The target is a SIMPL domain-containing protein from Actinomycetes.

Target sequence: MPTIAVSGSTVQHHPAERGTVRLAITFTGDRRDHVFRAAEKLHGSVVAQAKEHVAAGAATWWGSDRVVAWSYDEWVKPKPHQDGVKVRRFRASAAVRVKFADFAALGAWVSDVGVLEGIQVQGIEWALTEKRRDAVVAQVRTAAAQDAVTRAQAYADALGLGPVRLLAVYEDGLRPHVSAGAPGPVAFGARAMAADAGGGAFELRPDDIDVHAELTADFEAGTSA

Starting minibinder sequence: MVRWEPREVEVDLGDRLIRRLNVESDESLNIRLDDGTVLNMDQADEYARAIAAAWREENGERS

In silico complex, binder last:
């Protein structure tokens, strides 16, 4: 009886349910107290606003590093023919992340904070909730298996062979003697939004979250009586 | 041509020094760590924040 080996795959596209904005706060200067104070003032304001968004239910979570400062020496020549003088430089920074459920609030907030001195909007990560992600992964795995059966049966039908019977199922990379380079089984619960390249990020158009599953399966094709 | 100079780097949380490092820097203010890793200024910020990770703060439900 002939063997039919096929792949099955499914992708589903789901609207994002969460957007996590990443902010960097950075100040540099010659006076430690001024640089640290500026960073702490802006950080405190940003964290206070994040707390307000969480309290209002627009955001579900926030997180931040503490403001940390570091210093280093730089050799500078006051004039081209003079010896260099060592100048102490100070840099203070913090990262803040806020996960929004309300994307209108997210867009408005990014517009407000993104123009402030010392703020860099580093991007927005779009995602499904964990519960939705788990459910969708289960759905796409089921559909990928069904796709393999449908594909195998189509080949059997075209060749005049009877119904197919499952012999084995392999997730990506688990089939013996498969070429190297295939990633893991279900690798992508969410796609990071490329709009982090869109300078300013004030126009929010989150792409759908793509959830993909792929497997291979072996079938035996029977003969009809 | 890259010329590395010894530098002392201090990482602090305002009123508390948490780490002092001996590193090297070049004319572009890249930082070379003692294991040979080279960081630009933004990467050095991330490195300093990683040193301070025990003081990280969060609130809310992650879901």
């Amino acid at each position: 009886m002939p063997t039919i080996a096929v792949s099955g795959s499914t992708v589903q596209h789901h609207p994002a349910e969460r957007g996590t904005v990443r902010l960097a706060i950075t100040f540099t200067g010659d006076r430690r107290d001024h640089v640290f104070r500026a960073a702490e003032k802006l950080h405190g304001s940003v964290v206070a606003q994040a707390k307000e968004h969480v309290a209002a239910g627009a955001a579900t979570w926030w997180g931040s590093d503490r403001v940390v400062a570091w210093s280093y020496d730089e050799w500078v020549k006051p004039k081209p023919h003079q010896d260099g003088v060592k100048v102490r430089r100070f840099r203070a920074s913090a990262a803040v992340r806020v996960k929004f459920a309300d994307f209108a609030a997210l867009g408005a907030w990014v517009s407000d904070v993104g123009v402030l001195e010392g703020i860099q909007v580093q991007g927005i990560e779009w995602a499904l909730t964990e519960k939705r992600r788990d459910a969708v992964v289960a759905q796409v795995r089921t559909a990928a298996a069904q796709d393999a059966v449908t594909r195998a049966q189509a080949y059997a039908d075209a060749l005049g062979l009877g119904p197919v019977r499952l012999l084995a199922v392999y997730e990506d990379g688990l089939r013996p003697h498969v070429s190297a380079g295939a990633p893991g089984p279900v690798a992508f619960g969410a796609r990071a939004m490329a709009a982090d390249a869109g300078g300013g990020a004030f126009e929010l158009r989150p792409d759908d979250i793509d959830v993909h599953a792929e497997l291979t399966a072996d079938f035996e094709a029977g003969t009809s009586a | 041509m890259v010329r590395w100079e010894p530098r002392e780097v201090e990482v602090d949380l305002g009123d508390r020094l948490i780490r002092r490092l001996n590193v090297e820097s070049d004319e572009s203010l890249n930082i070379r760590l003692d294991d040979g890793t080279v960081l630009n200024m933004d990467q050095a910020d991330e490195y300093a924040r990683a040193i301070a990770a025990a003081w990280r703060e969060e609130n809310g439900e992650r879901s």

Every structure and binding outcome here is computed, and none is measured.

## Step 1: A48L

Problem: A48, in the binder's helix, rests against the target's W70. Assess whether A48L damages predicted binding.

Solution: It does; predicted binding suffers, and the starting design remains the current lead. The variant cannot be placed on the target with confidence. Alanine's small methyl group probably lets the helix lie close to the tryptophan ring, leaving too little room for leucine.

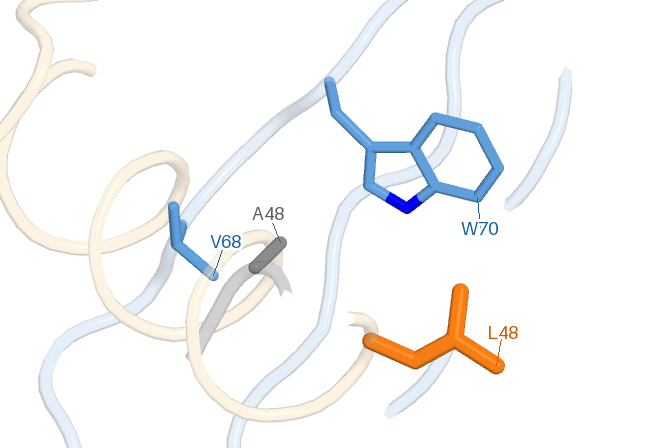
A48L overlaid on the starting pose, with the old side chain in gray, the new one in orange and target residues V68 and W70 in blue. Throughout, dashed lines are the polar contacts of just the one model drawn; only those that persist from model to model count as bonds in the text.

## Step 2: V2I

Problem: The binder's V2 sits in a loop and has no consistent contact with the target. True or false: V2I makes the design a weaker binder.

Solution: False; it is predicted to bind far more strongly and becomes the current lead. I2 has no consistent contact either, but the interface shifts elsewhere. Binder E10 gains a salt bridge to target R88. Binder R56 gives up its salt bridge to target D65 and lies against target R66, despite their like charges. Binder W55 and E57 lose their packing against target R66 and W62, respectively. These mixed changes do not readily explain so large a gain.

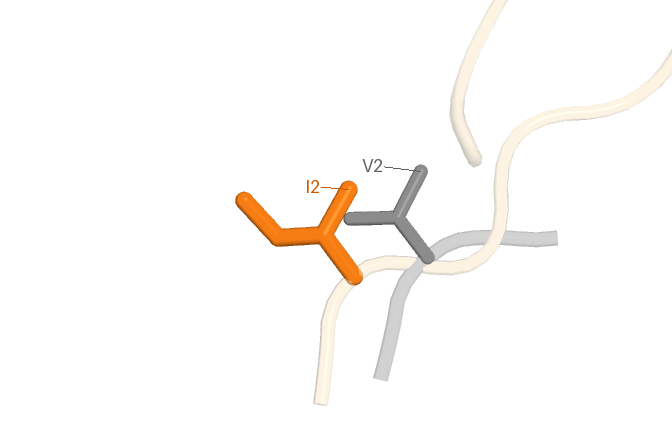
V2I, with no target residue near enough to be drawn.

## Step 3: R49V

Problem: R49, in the binder's helix, forms a salt bridge with target D65, hydrogen-bonds to target S93 and lies against target V68 and A94. Predict the consequence of R49V for target engagement.

Solution: Probably far weaker engagement, so R49 stays. No reliable bound arrangement emerges. Valine is short, uncharged and less comfortable in a helix, so it likely loses arginine's polar contacts and may also unsettle the backbone.

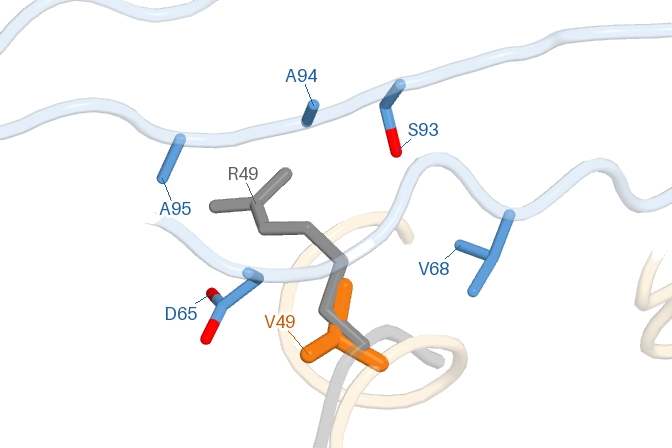
R49V beside target residues D65, V68, S93, A94 and A95.

## Step 4: D45Q

Problem: One helical turn away, binder D45 hydrogen-bonds to target W70, forms a salt bridge with target R91 and nestles against that arginine and target S93. Assess whether D45Q damages binding.

Solution: It does; modelled binding suffers badly, and D45 is kept. The variant's position on the target is uncertain. Glutamine can still form hydrogen bonds, but it is longer and neutral, and either difference could spoil the fit between the tryptophan and the arginine.

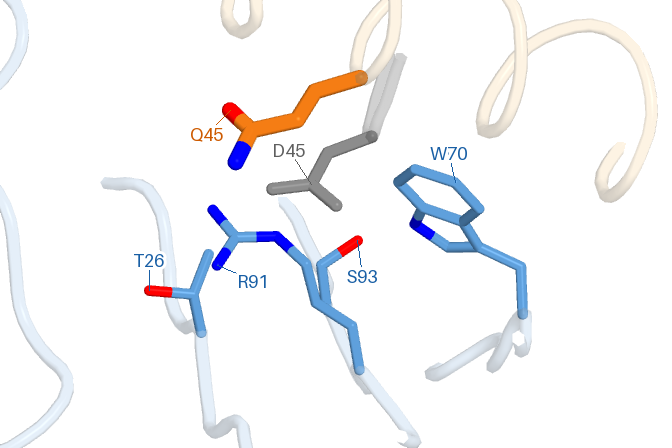
D45Q overlaid on the lead's pose, with target T26, W70, R91 and S93.

## Step 5: D12E

Problem: D12, on the binder's first strand, makes a salt bridge with target R32. It also touches target A69 and pairs with it through a backbone hydrogen bond. True or false: D12E weakens binding.

Solution: False; predicted binding barely shifts, and the current lead is unchanged. E12 keeps the salt bridge and the backbone bond, and its packing moves from target A69 to R32. Elsewhere, binder E8 gains a backbone hydrogen bond with target R88, and binder L13 meets target R66. The site appears to have room for a longer side chain.

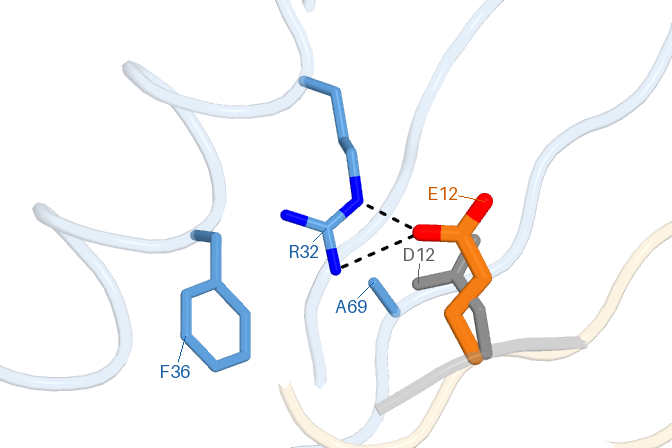
D12E beside target residues R32, F36 and A69.

## Step 6: R49P

Problem: Binder R49 reaches from the helix to the target's D65, V68, S93 and A94. Predict the consequence of R49P for target engagement.

Solution: Probably much weaker engagement, and the replacement is dropped. The prediction settles on no dependable complex. Like valine, proline cannot supply arginine's charge or reach, which may be the shared cause. It also tends to break helices.

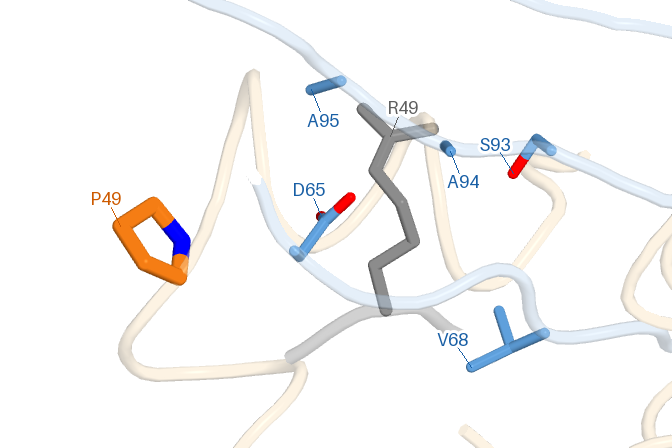
R49P overlaid on the lead's pose, with target D65, V68, S93, A94 and A95.

## Step 7: D12P

Problem: Binder D12 holds target R32 with its side chain and target A69 with its backbone. Assess whether D12P damages binding.

Solution: It does; computed binding falls sharply, and the current lead stands. The variant has no trustworthy placement on the target. Proline lacks a backbone amide hydrogen and fits poorly in a paired strand, so it probably disrupts the backbone pairing with target A69 that glutamate preserves.

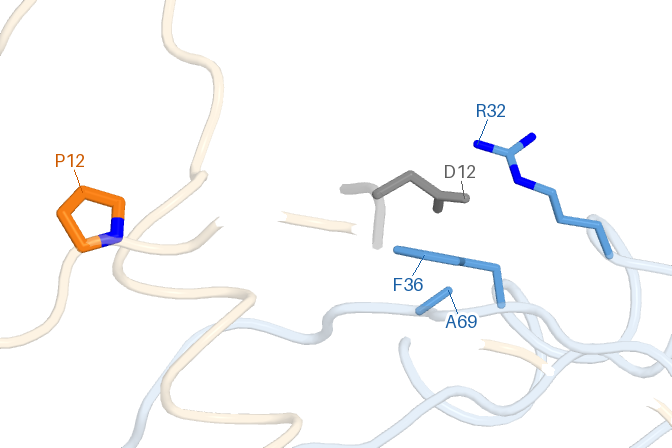
D12P overlaid on the lead's pose, with target R32, F36 and A69.

## Step 8: D45K

Problem: Binder D45 sits among the target's W70, R91 and S93. True or false: D45K makes the design a weaker binder.

Solution: True; it is predicted to be far weaker and is set aside. No convincing bound structure appears. Lysine would put a positive charge beside target R91 and cannot accept a hydrogen bond from target W70, likely turning attraction into repulsion.

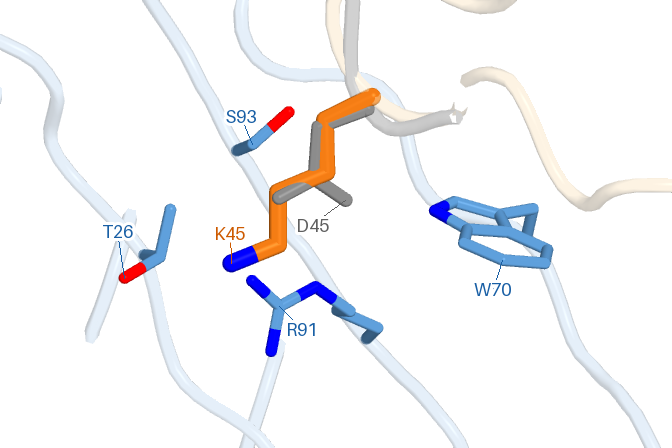
D45K overlaid on the lead's pose, with target T26, W70, R91 and S93.

## Step 9: D45E

Problem: The carboxylate of binder D45 engages the target's W70 and R91. Predict the consequence of D45E, which carries the same group one carbon farther out.

Solution: Probably far weaker engagement, so aspartate remains. The binding geometry becomes uncertain even though the charge is preserved, suggesting that this site needs the carboxylate at a precise distance from the helix. The same replacement is tolerated at binder position 12, so how conservative a change is depends on its surroundings.

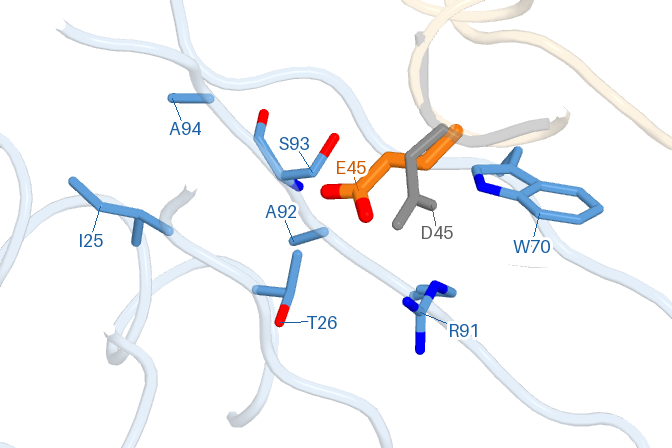
D45E overlaid on the lead's pose, with target residues including T26, W70, R91 and S93.

## Step 10: D45A

Problem: Alanine favors helices, and binder D45 is a helix residue touching target W70, R91 and S93. Assess whether D45A damages binding.

Solution: It does; predicted binding suffers heavily, and the current lead is retained. The complex cannot be modelled with confidence. Alanine is unlikely to crowd anything, so the loss of aspartate's polar contacts is the simplest explanation. Taken together, the variants here suggest that both charge and length matter.

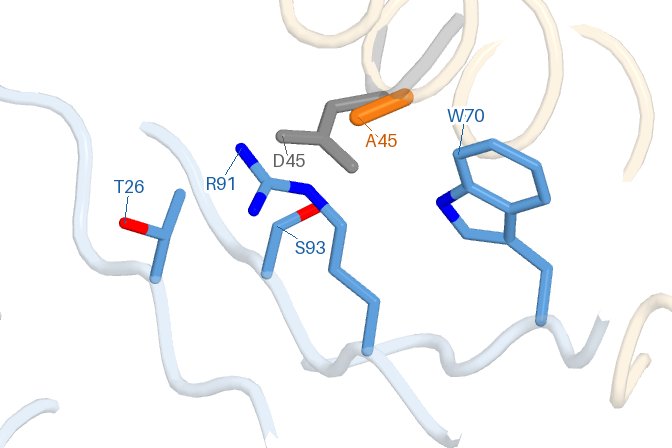
D45A overlaid on the lead's pose, with target T26, W70, R91 and S93.

## Step 11: I31V

Problem: I31, on the binder's third strand, touches target W70 in the starting design but has no lasting target contact in the current lead. True or false: I31V weakens binding.

Solution: True; modelled binding becomes weaker, so I31 stays. V31 makes no lasting contact either, and the contacts do not explain the result. One possibility is that the smaller side chain loosens the binder's own packing.

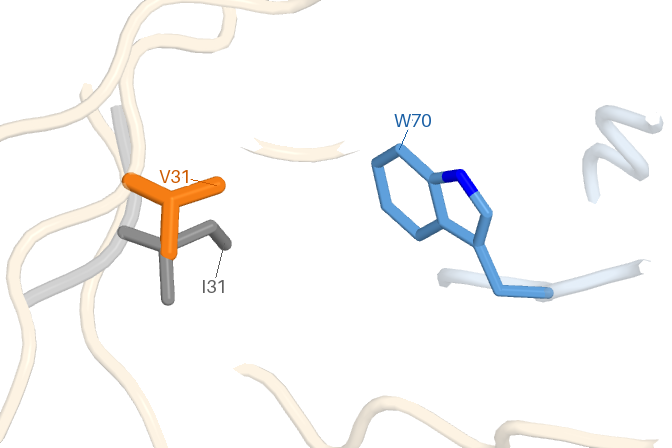
I31V near target residue W70.

## Step 12: G14V

Problem: G14 lies in the loop after the binder's first strand, where it just grazes target F36. Predict the consequence of G14V for target engagement.

Solution: Probably much weaker engagement, and glycine is kept. The variant finds no well-defined position on the target. Glycine can adopt backbone angles that strain other residues, and it fits where a side chain would collide. Either property could matter in this loop.

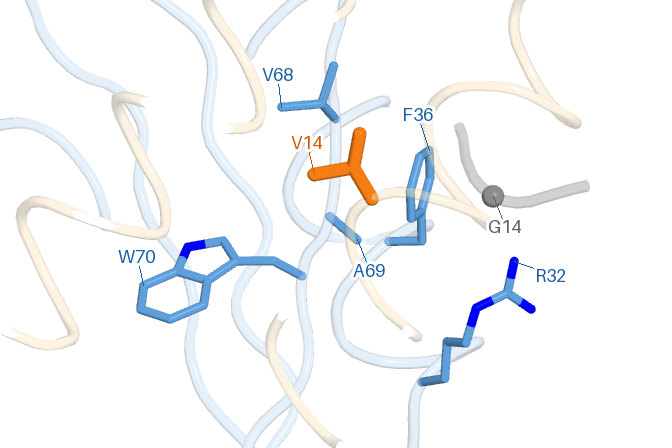
G14V overlaid on the lead's pose, with target R32, F36, V68, A69 and W70.

## Step 13: D12F

Problem: Binder D12 pairs its charge with target R32 and its backbone with target A69. Assess whether D12F damages binding.

Solution: It doesn't; predicted binding improves, and D12F joins V2I in the current lead. F12 keeps the backbone bond and lies against target R32 and A69. Binder D15 takes over the salt bridge to that arginine, while binder L13 gains contact with target R66. An aromatic ring can pack well along an arginine, so the gain may come from added packing while a neighbor supplies the charge. Position 12 seems to need its backbone pairing more than its acid.

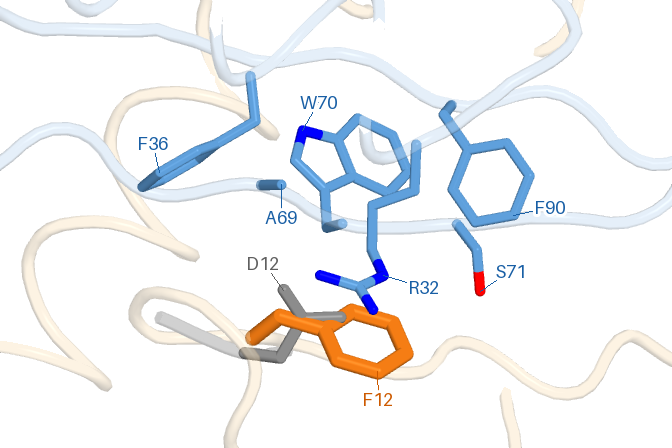
D12F among target residues R32, F36, A69, W70, S71 and F90.

## Step 14: I31L

Problem: On the binder's third strand, I31 still has no regular partner on the target. True or false: I31L makes the design a weaker binder.

Solution: False; computed binding hardly moves, and the replacement is not carried forward. L31 reaches target W70, but the contact brings no clear benefit. Since leucine matches isoleucine in size and valine is smaller, bulk may count for more here than branching.

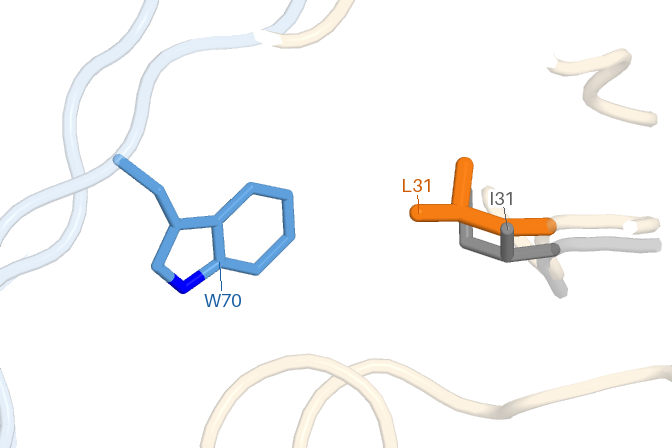
I31L near target residue W70.

## Step 15: E61D

Problem: E61, in the binder's C-terminal loop, forms a salt bridge with target R66 in the current lead. Predict the consequence of E61D for target engagement.

Solution: Probably no real change in engagement, and the current lead keeps E61. The shorter D61 loses the salt bridge and finds no stable substitute. A charge pair on a potentially mobile tail likely contributes little.

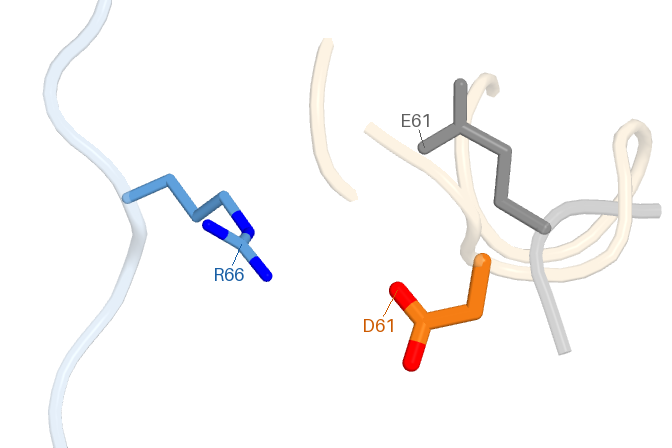
E61D near target residue R66.

## Step 16: S25Q

Problem: S25, on the binder's second strand, makes no persistent contact with the target. Assess whether S25Q damages binding.

Solution: It doesn't; modelled binding improves, and this variant becomes the current lead. Q25 hydrogen-bonds to the backbone of target D73, and binder R49 gains packing against target D65. Glutamine's extra length probably spans a gap that serine cannot, adding an anchor along the target's strand.

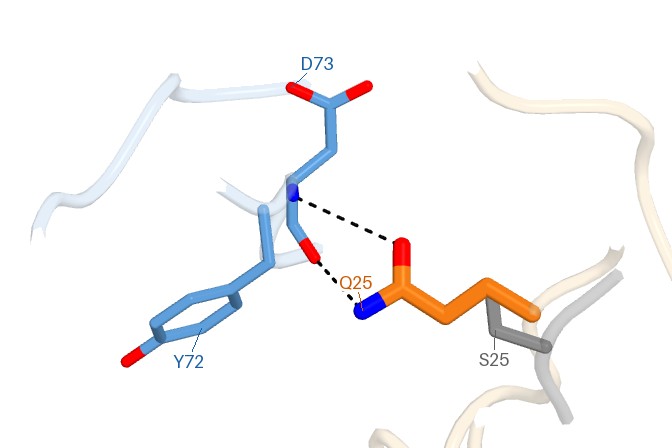
S25Q beside target residues Y72 and D73.

## Step 17: V9S

Problem: V9, on the binder's first strand, only brushes the target's W70 and S71. True or false: V9S weakens binding.

Solution: False; predicted binding stays about level, so V9 remains. S9 forms a hydrogen bond to the backbone of target S71. That bond may merely offset the cost of stripping water from serine and giving up valine's preference for strands.

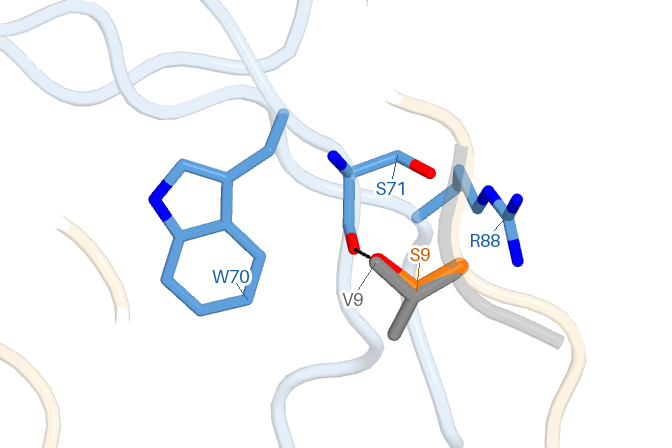
V9S beside target residues W70, S71 and R88.

## Step 18: G14L

Problem: In the current lead, the backbone of binder loop residue G14 hydrogen-bonds to target R32. Predict the consequence of G14L for target engagement.

Solution: Probably far weaker engagement, and the current lead holds. No bound arrangement is predicted reliably. Leucine and valine differ in shape yet both fare badly, which suggests that this loop needs glycine's flexibility or its lack of bulk.

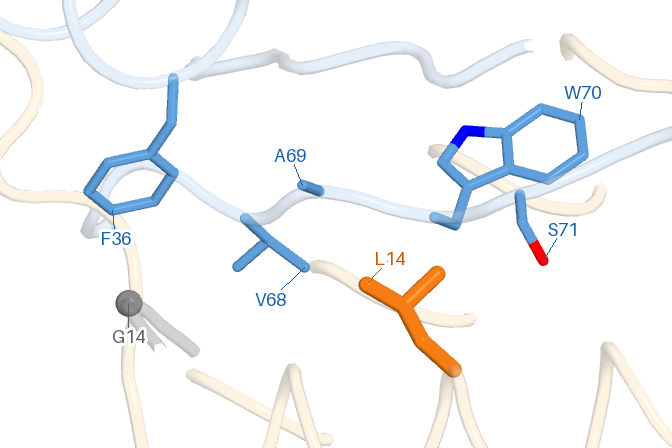
G14L overlaid on the lead's pose, with target F36, V68, A69, W70 and S71.

## What this target wants

The best design in the series carries V2I, D12F and S25Q. It is predicted to bind far better than the start, and its interface is modelled with confidence.

Final sequence: MIRWEPREVEVFLGDRLIRRLNVEQDESLNIRLDDGTVLNMDQADEYARAIAAAWREENGERS

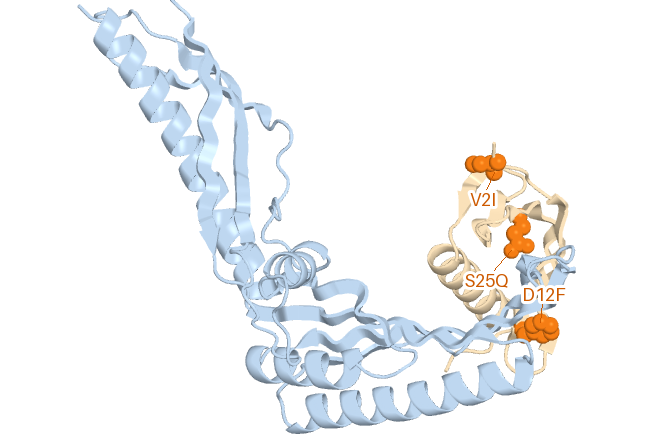
The whole final complex, with the target in pale blue, the binder in pale orange and the side chains that differ from the start as orange spheres.

The predictions favor a binder helix lying close over target W70. Binder M41, A44 and A48 pack around that ring, and position 48 does better with alanine than with the larger leucine. The helix also matches the target's charges: binder D42 and D45 pair with target R91, and binder R49 with target D65. Aspartate at 45 and arginine at 49 look especially important, since every replacement tried, even glutamate at 45, sharply reduces predicted binding.

The models also favor a binder strand whose backbone pairs with target S71 and A69, through binder positions 10 and 12. Binder E10 adds a salt bridge to target R88. Target R32 is best served by an aromatic ring at binder position 12, glycine at 14 and an acid at 15. Farther along, binder Q25 offers a long polar side chain to the backbone of target D73, and binder L29 supplies hydrophobic packing against target Y72 and E74.

The predictions argue against proline at binder positions 12 and 49, bulky side chains at 14 and a smaller one at 31, while positions 9 and 61 tolerate the replacements tried. They also strongly favor isoleucine over valine at position 2, so a residue can matter to modelled binding without any consistent contact of its own.